Shaping a minibinder for a winged helix-turn-helix protein

The starting design is a 94-residue minibinder that lays its second and third helices against a winged helix-turn-helix domain-containing protein from Nitrobacteraceae. Every structure and binding outcome here is a computational prediction, with no assay behind it.

Target sequence: MTDHPCKGLGKAATNAFEAIAVNHQPHCSKVTLQRLLERGLIAREDRLMHFRDGLPPCRIAGYFVPLPVHYQWCTWASEQFGE

Starting binder: MLKEMESLFLRFLRSVKKGKSFKKFYPKIAKILLKRNEENPSEEVERYVRRELSELGEIFMELRKDPSKIEESLKKFEKLKEEIKEEEKEIYLN

Predicted structure:
């Protein structure tokens, strides 16, 4: 049996992880995101948002699930379908 | 690659339509996508594969919640195939 990548974490962290894994917005606190980052379950990739008319660009945080963790989650999720 | 993915996805949809287990198809299709990064590792390919895995995950999770979304899921899969075709052209041209 494959463990969920967030095994041992709370429901808030698990829900945020799964939202990021399917490219949805996570609805969680910064503390929850930091826990996921510290565990290596998500990673950060910043992007620059460019504005017209001379406004300085702003940095926007993007999060993603690293490929090995993503595959672990896919395997776990597929095992749940047979309930 | 694309033909194998399509064959697996169609078998997956038939299993969903029959109300049967389809758990084995998700990891198989995901592995095909991951193989692209293994065969040609780069930051560009990794970004492509991350997005593709997320799109595939969305399709499977939506069908898990609502198995009647067969046609919508097929349209999303066809879009994914077209994205991969365009990505492959850019990789080989660069």
């Amino acid at each position: 049996m494959t463990d969920h990548p967030c095994k041992g974490l709370g429901k808030a962290a698990t829900n945020a992880f799964e939202a990021i894994a399917v490219n949805h917005q996570p609805h969680c606190s910064k503390v929850t995101l930091q826990r996921l980052l510290e565990r290596g379950l998500i990673a950060r990739e910043d992007r620059l948002m460019h504005f017209r008319d001379g406004l300085p660009p702003c940095r926007i945080a993007g999060y993603f699930v690293p490929l090995p963790v993503h595959y672990q989650w896919c395997t776990w999720a597929s095992e749940q379908f047979g309930e | 690659m694309l033909k194998e993915m399509e064959s697996l996805f169609l078998r997956f949809l038939r299993s969903v339509k029959k109300g049967k287990s389809f758990k084995k198809f998700y990891p198989k299709i995901a592995k095909i996508l991951l193989k692209r990064n293994e065969e040609n590792p780069s930051e560009e390919v990794e970004r492509y594969v991350r997005r593709e895995l997320s799109e595939l995950g969305e399709i499977f999770m939506e069908l898990r919640k609502d198995p009647s979304k067969i046609e919508e899921s097929l349209k999303k899969f066809e879009k994914l195939k077209e994205e991969i075709k365009e990505e492959e052209k850019e990789i080989y041209l660069n």

The binder's second helix runs along target Tyr71, Cys74, Ser78 and Phe81. Both helices gather around target Leu67, and binder Arg47 and Arg50 form salt bridges with target Glu45. Each round alters the template, meaning the best design so far, and is judged against it.

What happens with K23S, E46V, R47N and S54F together? They are expected to hurt. Binder residue 23 loses its backbone hydrogen bond to target Ser78, residue 47 its salt bridge with target Glu45, and residue 54 its hydrogen bond to the backbone of target Ala21. The pose also shifts, and no single swap can be blamed.

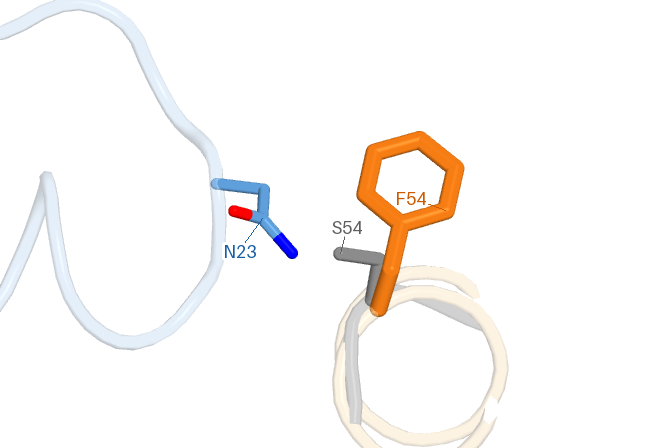
S54F beside target Asn23, with the old binder overlaid on the new pose, the old side chain gray, the new one orange and target residues blue. Dashes in these pictures mark polar contacts in a single prediction; a bond that most other predictions lack is treated as absent in the text.

How does L53Y fare? This swap is expected to hurt. The tyrosine keeps leucine's contact with target His70, reaches target Leu67 and hydrogen-bonds to the backbone of target Val65. Yet the binder shifts, perhaps to accommodate the larger ring.

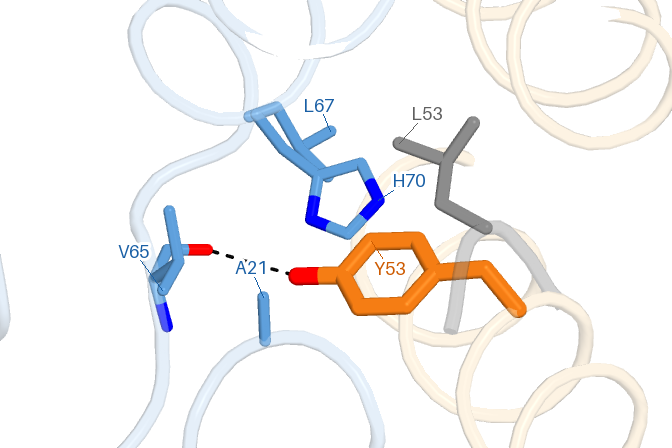
L53Y with target Ala21, Val65, Leu67 and His70.

What about K28A, K31E, R36K and N37Y? The set is expected to hurt. Binder positions 31 and 37 still meet target Tyr71 and Leu67 respectively, while the other two have no lasting contact before or after. The pose moves, but the contacts offer no clear cause.

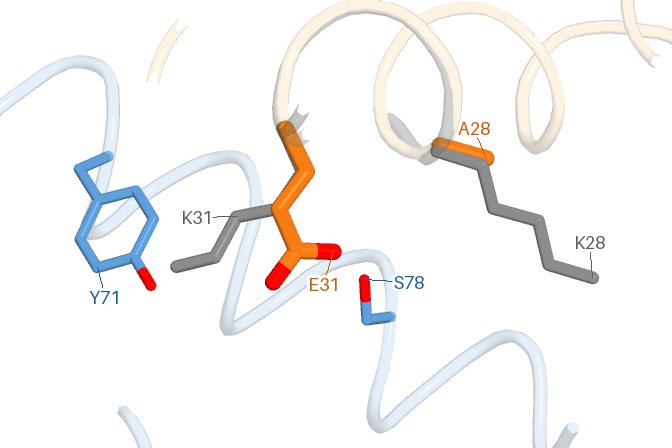
K31E and K28A with target Tyr71 and Ser78, the old binder overlaid on the new pose.

What does R50M do? It is expected to hurt. Methionine lies against target Phe64 and Leu67 as arginine does, but has no charge to pair with target Glu45. The pose shifts, and the missing salt bridge is a likely cost.

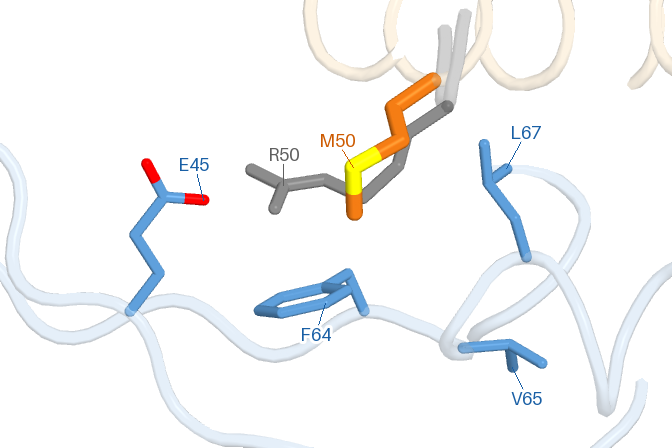
R50M with target Glu45, Phe64, Val65 and Leu67.

And R50V, at the same position? Valine is also expected to hurt. It keeps the same hydrophobic partners and loses the same salt bridge, while binder Pro27 and Ala30 leave target Tyr71. Both rounds suggest that arginine's charged tip adds something a nonpolar chain cannot.

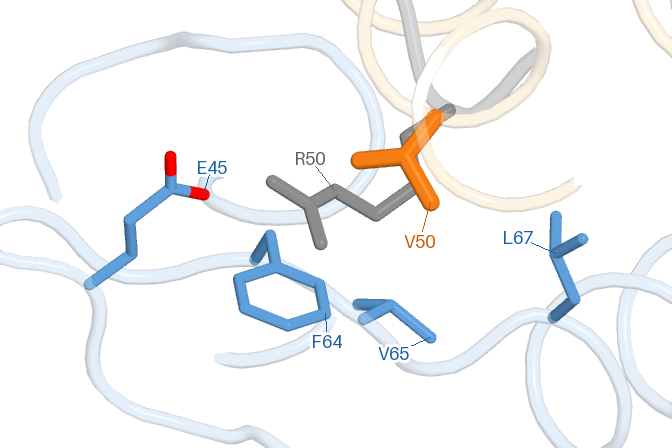
R50V with target Glu45, Phe64, Val65 and Leu67.

Where does E38I lead? The swap is expected to help, and this design becomes the template. Glutamate has no stable partner here, whereas isoleucine rests against target Tyr71, whose ring plausibly suits a nonpolar neighbor. The binder resettles: its Phe22 moves from target Phe81 to target Val22, and its Lys23 trades the bond to target Ser78 for a salt bridge with target Glu18. Related shifts accompany earlier setbacks, so movement alone probably does not explain the gain.

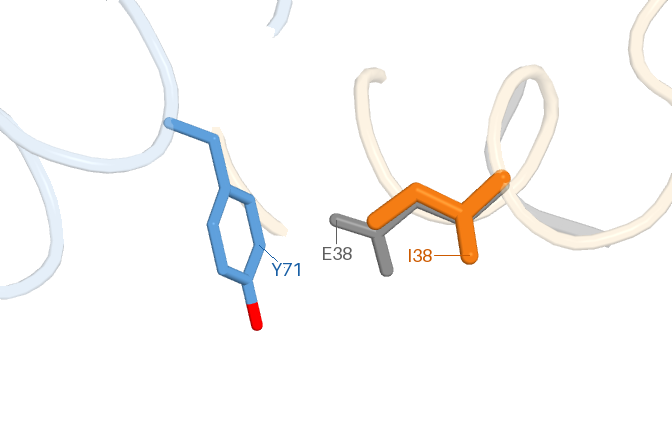
E38I beside target Tyr71, the old binder overlaid on the new pose.

What follows from L34A? It is expected to hurt badly. Binder Leu34 spans target Leu67, His70 and Tyr71, but alanine only grazes the tyrosine, probably leaving a hollow in the interface. The salt bridge to target Glu18 also disappears.

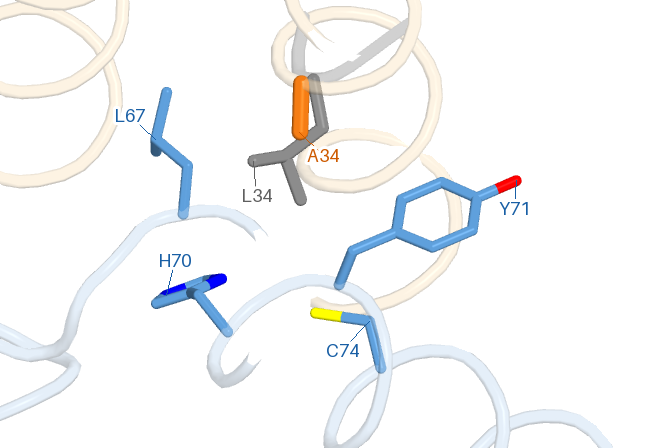
L34A with target Leu67, His70, Tyr71 and Cys74.

How do F22W, K31L, N37Y and S54A work out? Together they are expected to help, and all four join the template. Binder Trp22 keeps target Val22 and adds Trp73, while binder Tyr37 extends from target Leu67 to Pro68. Binder Leu31 retains target Tyr71 and Cys74, and binder Ala54 stays against target Asn23, which gains a hydrogen bond from binder Glu58. Broader nonpolar coverage may explain the gain, though no swap is tested alone.

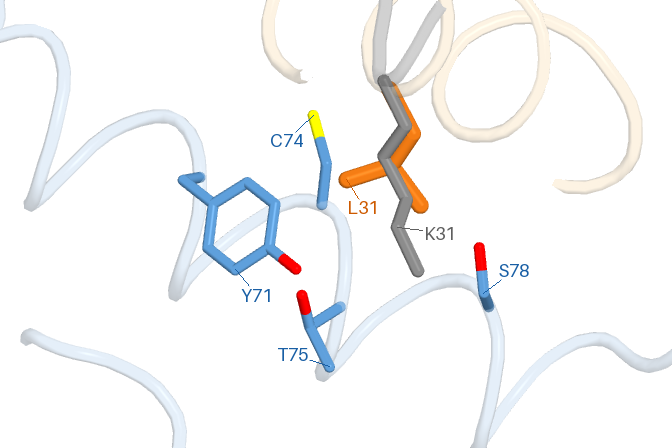
K31L with target Tyr71, Cys74, Thr75 and Ser78.

Does K17R matter? It is expected to make little difference, so the template stands. The position lies on the binder's first helix, where neither side chain holds a contact with the target.

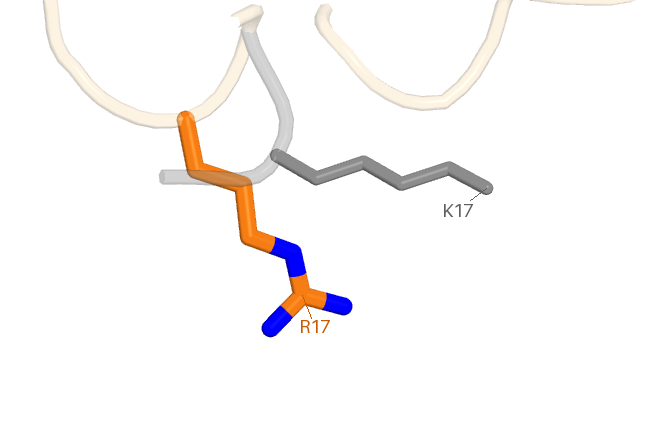
K17R, with no target residue near enough to draw.

What comes of K23E, A30P, L34Y and E58D? This combination is expected to hurt severely. Binder Tyr34 adds hydrogen bonds to target His70 and Tyr71, and binder Asp58 bonds to target His24 instead of Asn23. However, the salt bridge to target Glu18 goes, and binder Trp22 loses target Val22 and Trp73. Proline may also strain the second helix.

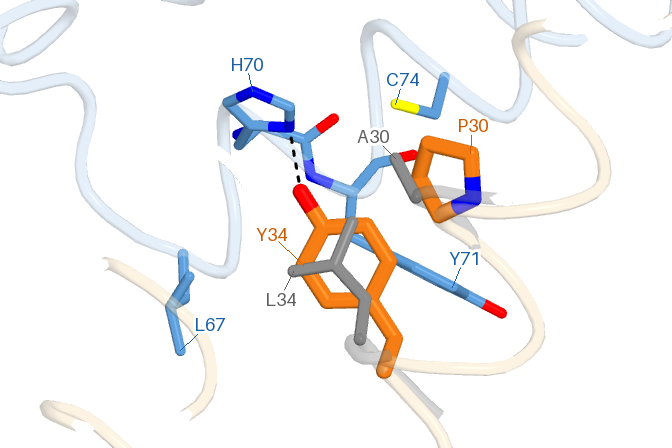
L34Y and A30P with target Leu67, His70, Tyr71 and Cys74.

What if the swaps are A30E, L31P, R50G and A54L? They are expected to hurt greatly. The binder can no longer be placed reliably, so its new contacts are unknown. Proline and glycine tend to destabilize helices, and glycine cannot replace binder Arg50's pairing with target Glu45, so several causes are plausible.

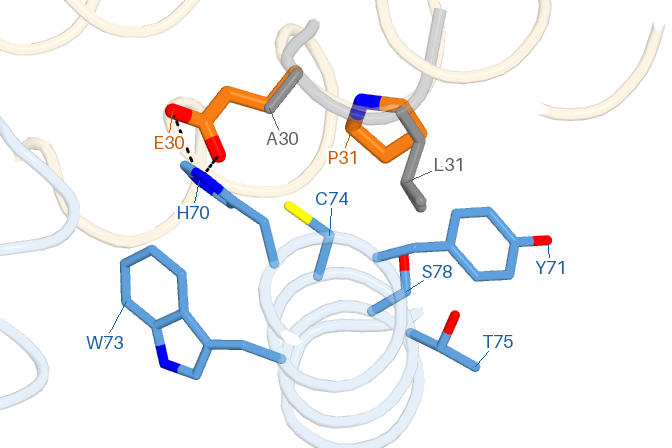
L31P and A30E with target His70, Tyr71, Trp73, Cys74, Thr75 and Ser78.

How does the template take P27T, L34D, E46D and R50N? These swaps are expected to hurt. Binder Thr27 adds contact with target Trp73, but binder Asp34 gives up target Leu67 while hydrogen-bonding to target His70. Binder Asp46 scarcely reaches that leucine, and binder Asn50 loses target Glu45 and Phe64. Thinner packing around Leu67 and the broken salt bridge may both contribute.

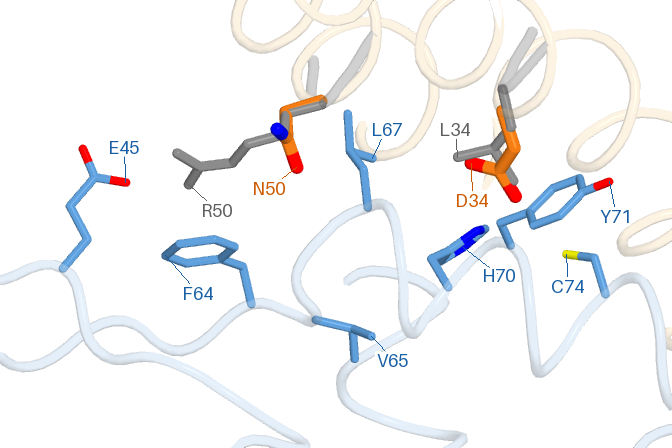
L34D and R50N with target residues including Glu45, Phe64, Leu67, His70 and Tyr71.

What is the effect of G57A? The expected effect is roughly neutral, and glycine stays. The added methyl firms up a faint contact with target Val22, and binder Lys24 reaches target Glu83. Meanwhile binder Tyr26 leaves that valine and the hydrogen bond to target Asn23 is lost, so the changes may cancel.

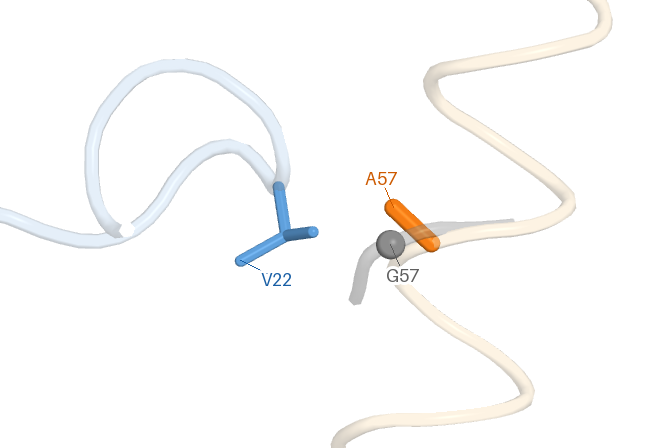
G57A beside target Val22.

Where do F12Y, Y37Q, E52I and A54S leave the design? The group is expected to hurt. Binder Ser54 gains a hydrogen bond to target Asn23, but binder Gln37 lacks tyrosine's contact with target Pro68. That loss may matter, although binder positions 12 and 52, neither steadily touching the target, could act through the fold.

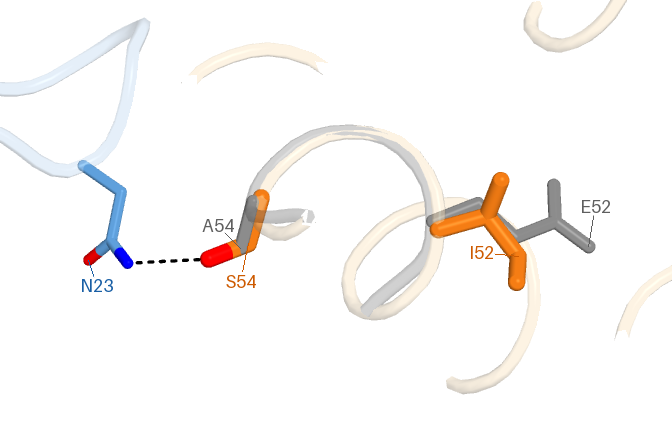
A54S and E52I with target Asn23.

What do P27D, K28I, Y37L and E46R bring? They are expected to hurt substantially, and no trustworthy pose emerges. In the template, binder Pro27 sits against target Cys74 and Ala77, binder Lys28 hydrogen-bonds to the backbone of target Gly82, and the other two positions touch target Leu67. Disturbing both areas at once may be too much.

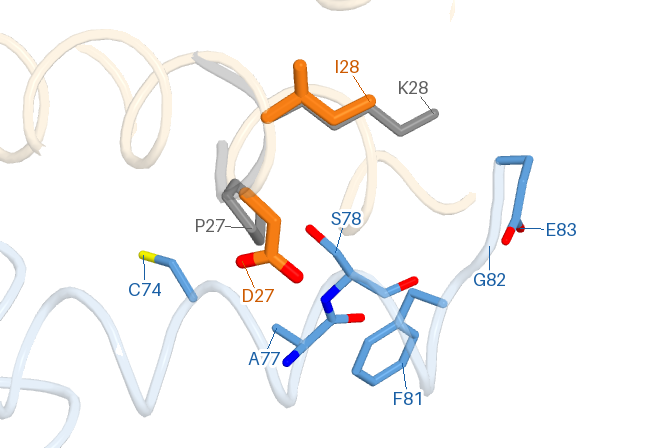
P27D and K28I laid onto the template's pose, with target Cys74, Ala77, Ser78, Phe81, Gly82 and Glu83.

How about K28R, A30W, A54L and E58V? The four are expected to hurt a great deal. Binder Trp30 reaches target Val22 and Trp73 while binder Trp22 loses both, suggesting competition for one surface. Binder Leu54 still meets target Asn23, but the hydrogen bonds to target Gly82 and Asn23 vanish, as does the salt bridge to target Glu18.

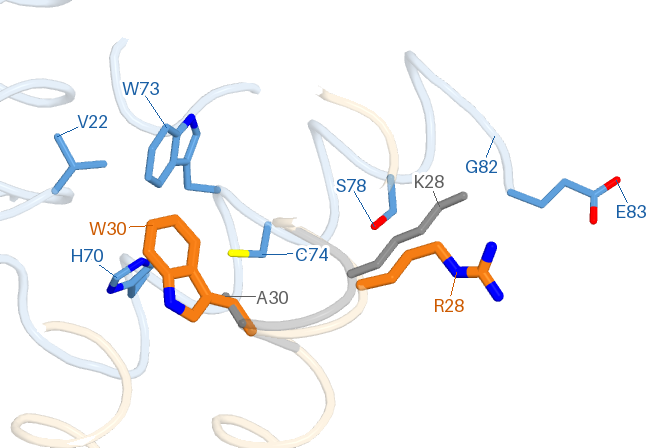
A30W and K28R with target residues including Val22, Trp73, Cys74, Gly82 and Glu83.

What does K23M change? Binding is expected to stay about level, and lysine is kept. Methionine gives up the salt bridge to target Glu18, retains target Phe81 and adds target Trp73. Either the bridge contributes little or the new packing makes up for it.

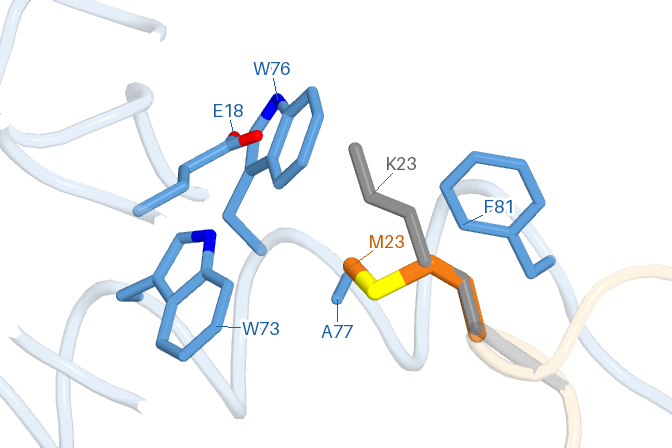
K23M with target Glu18, Trp73, Trp76, Ala77 and Phe81.

The best design overall carries F22W, K31L, N37Y, E38I and S54A. Together these swaps are expected to help greatly relative to the start, and the interface is predicted with confidence.

Final binder: MLKEMESLFLRFLRSVKKGKSWKKFYPKIALILLKRYIENPSEEVERYVRRELAELGEIFMELRKDPSKIEESLKKFEKLKEEIKEEEKEIYLN

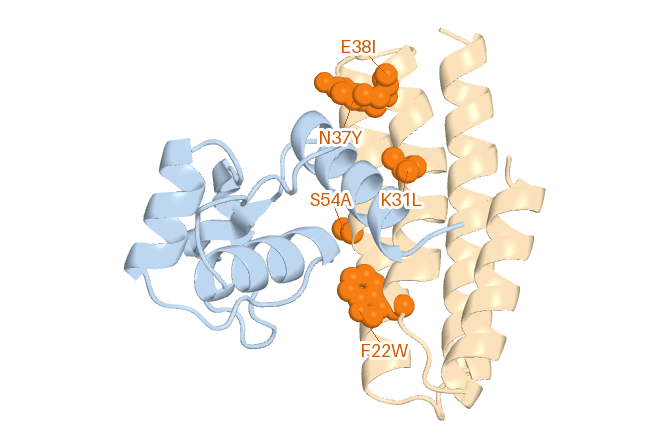
The whole final complex, with the target pale blue, the binder pale orange and side chains that differ from the start as orange spheres.

The predictions favor hydrophobic cover over target Leu67, His70 and Tyr71. The clearest evidence is for leucine at binder position 34 and isoleucine at 38. They also favor arginine at binder position 50, which lies along target Phe64 and Leu67 while pairing with target Glu45. Aromatic Trp22 and Tyr37, nonpolar Leu31 and small Ala54 on the binder are supported as a group, with the rings reaching target Trp73 and Pro68. Binder position 23 accepts lysine or methionine.

The predictions disfavor shrinking binder Leu34 to alanine, making binder Arg50 nonpolar and enlarging binder Leu53 to tyrosine. Less certainly, since these swaps come in groups, they disfavor new prolines or glycines in the contact helices and bulk at binder position 30. Extra hydrogen bonds do not by themselves improve predicted binding, especially when existing packing is lost along the way.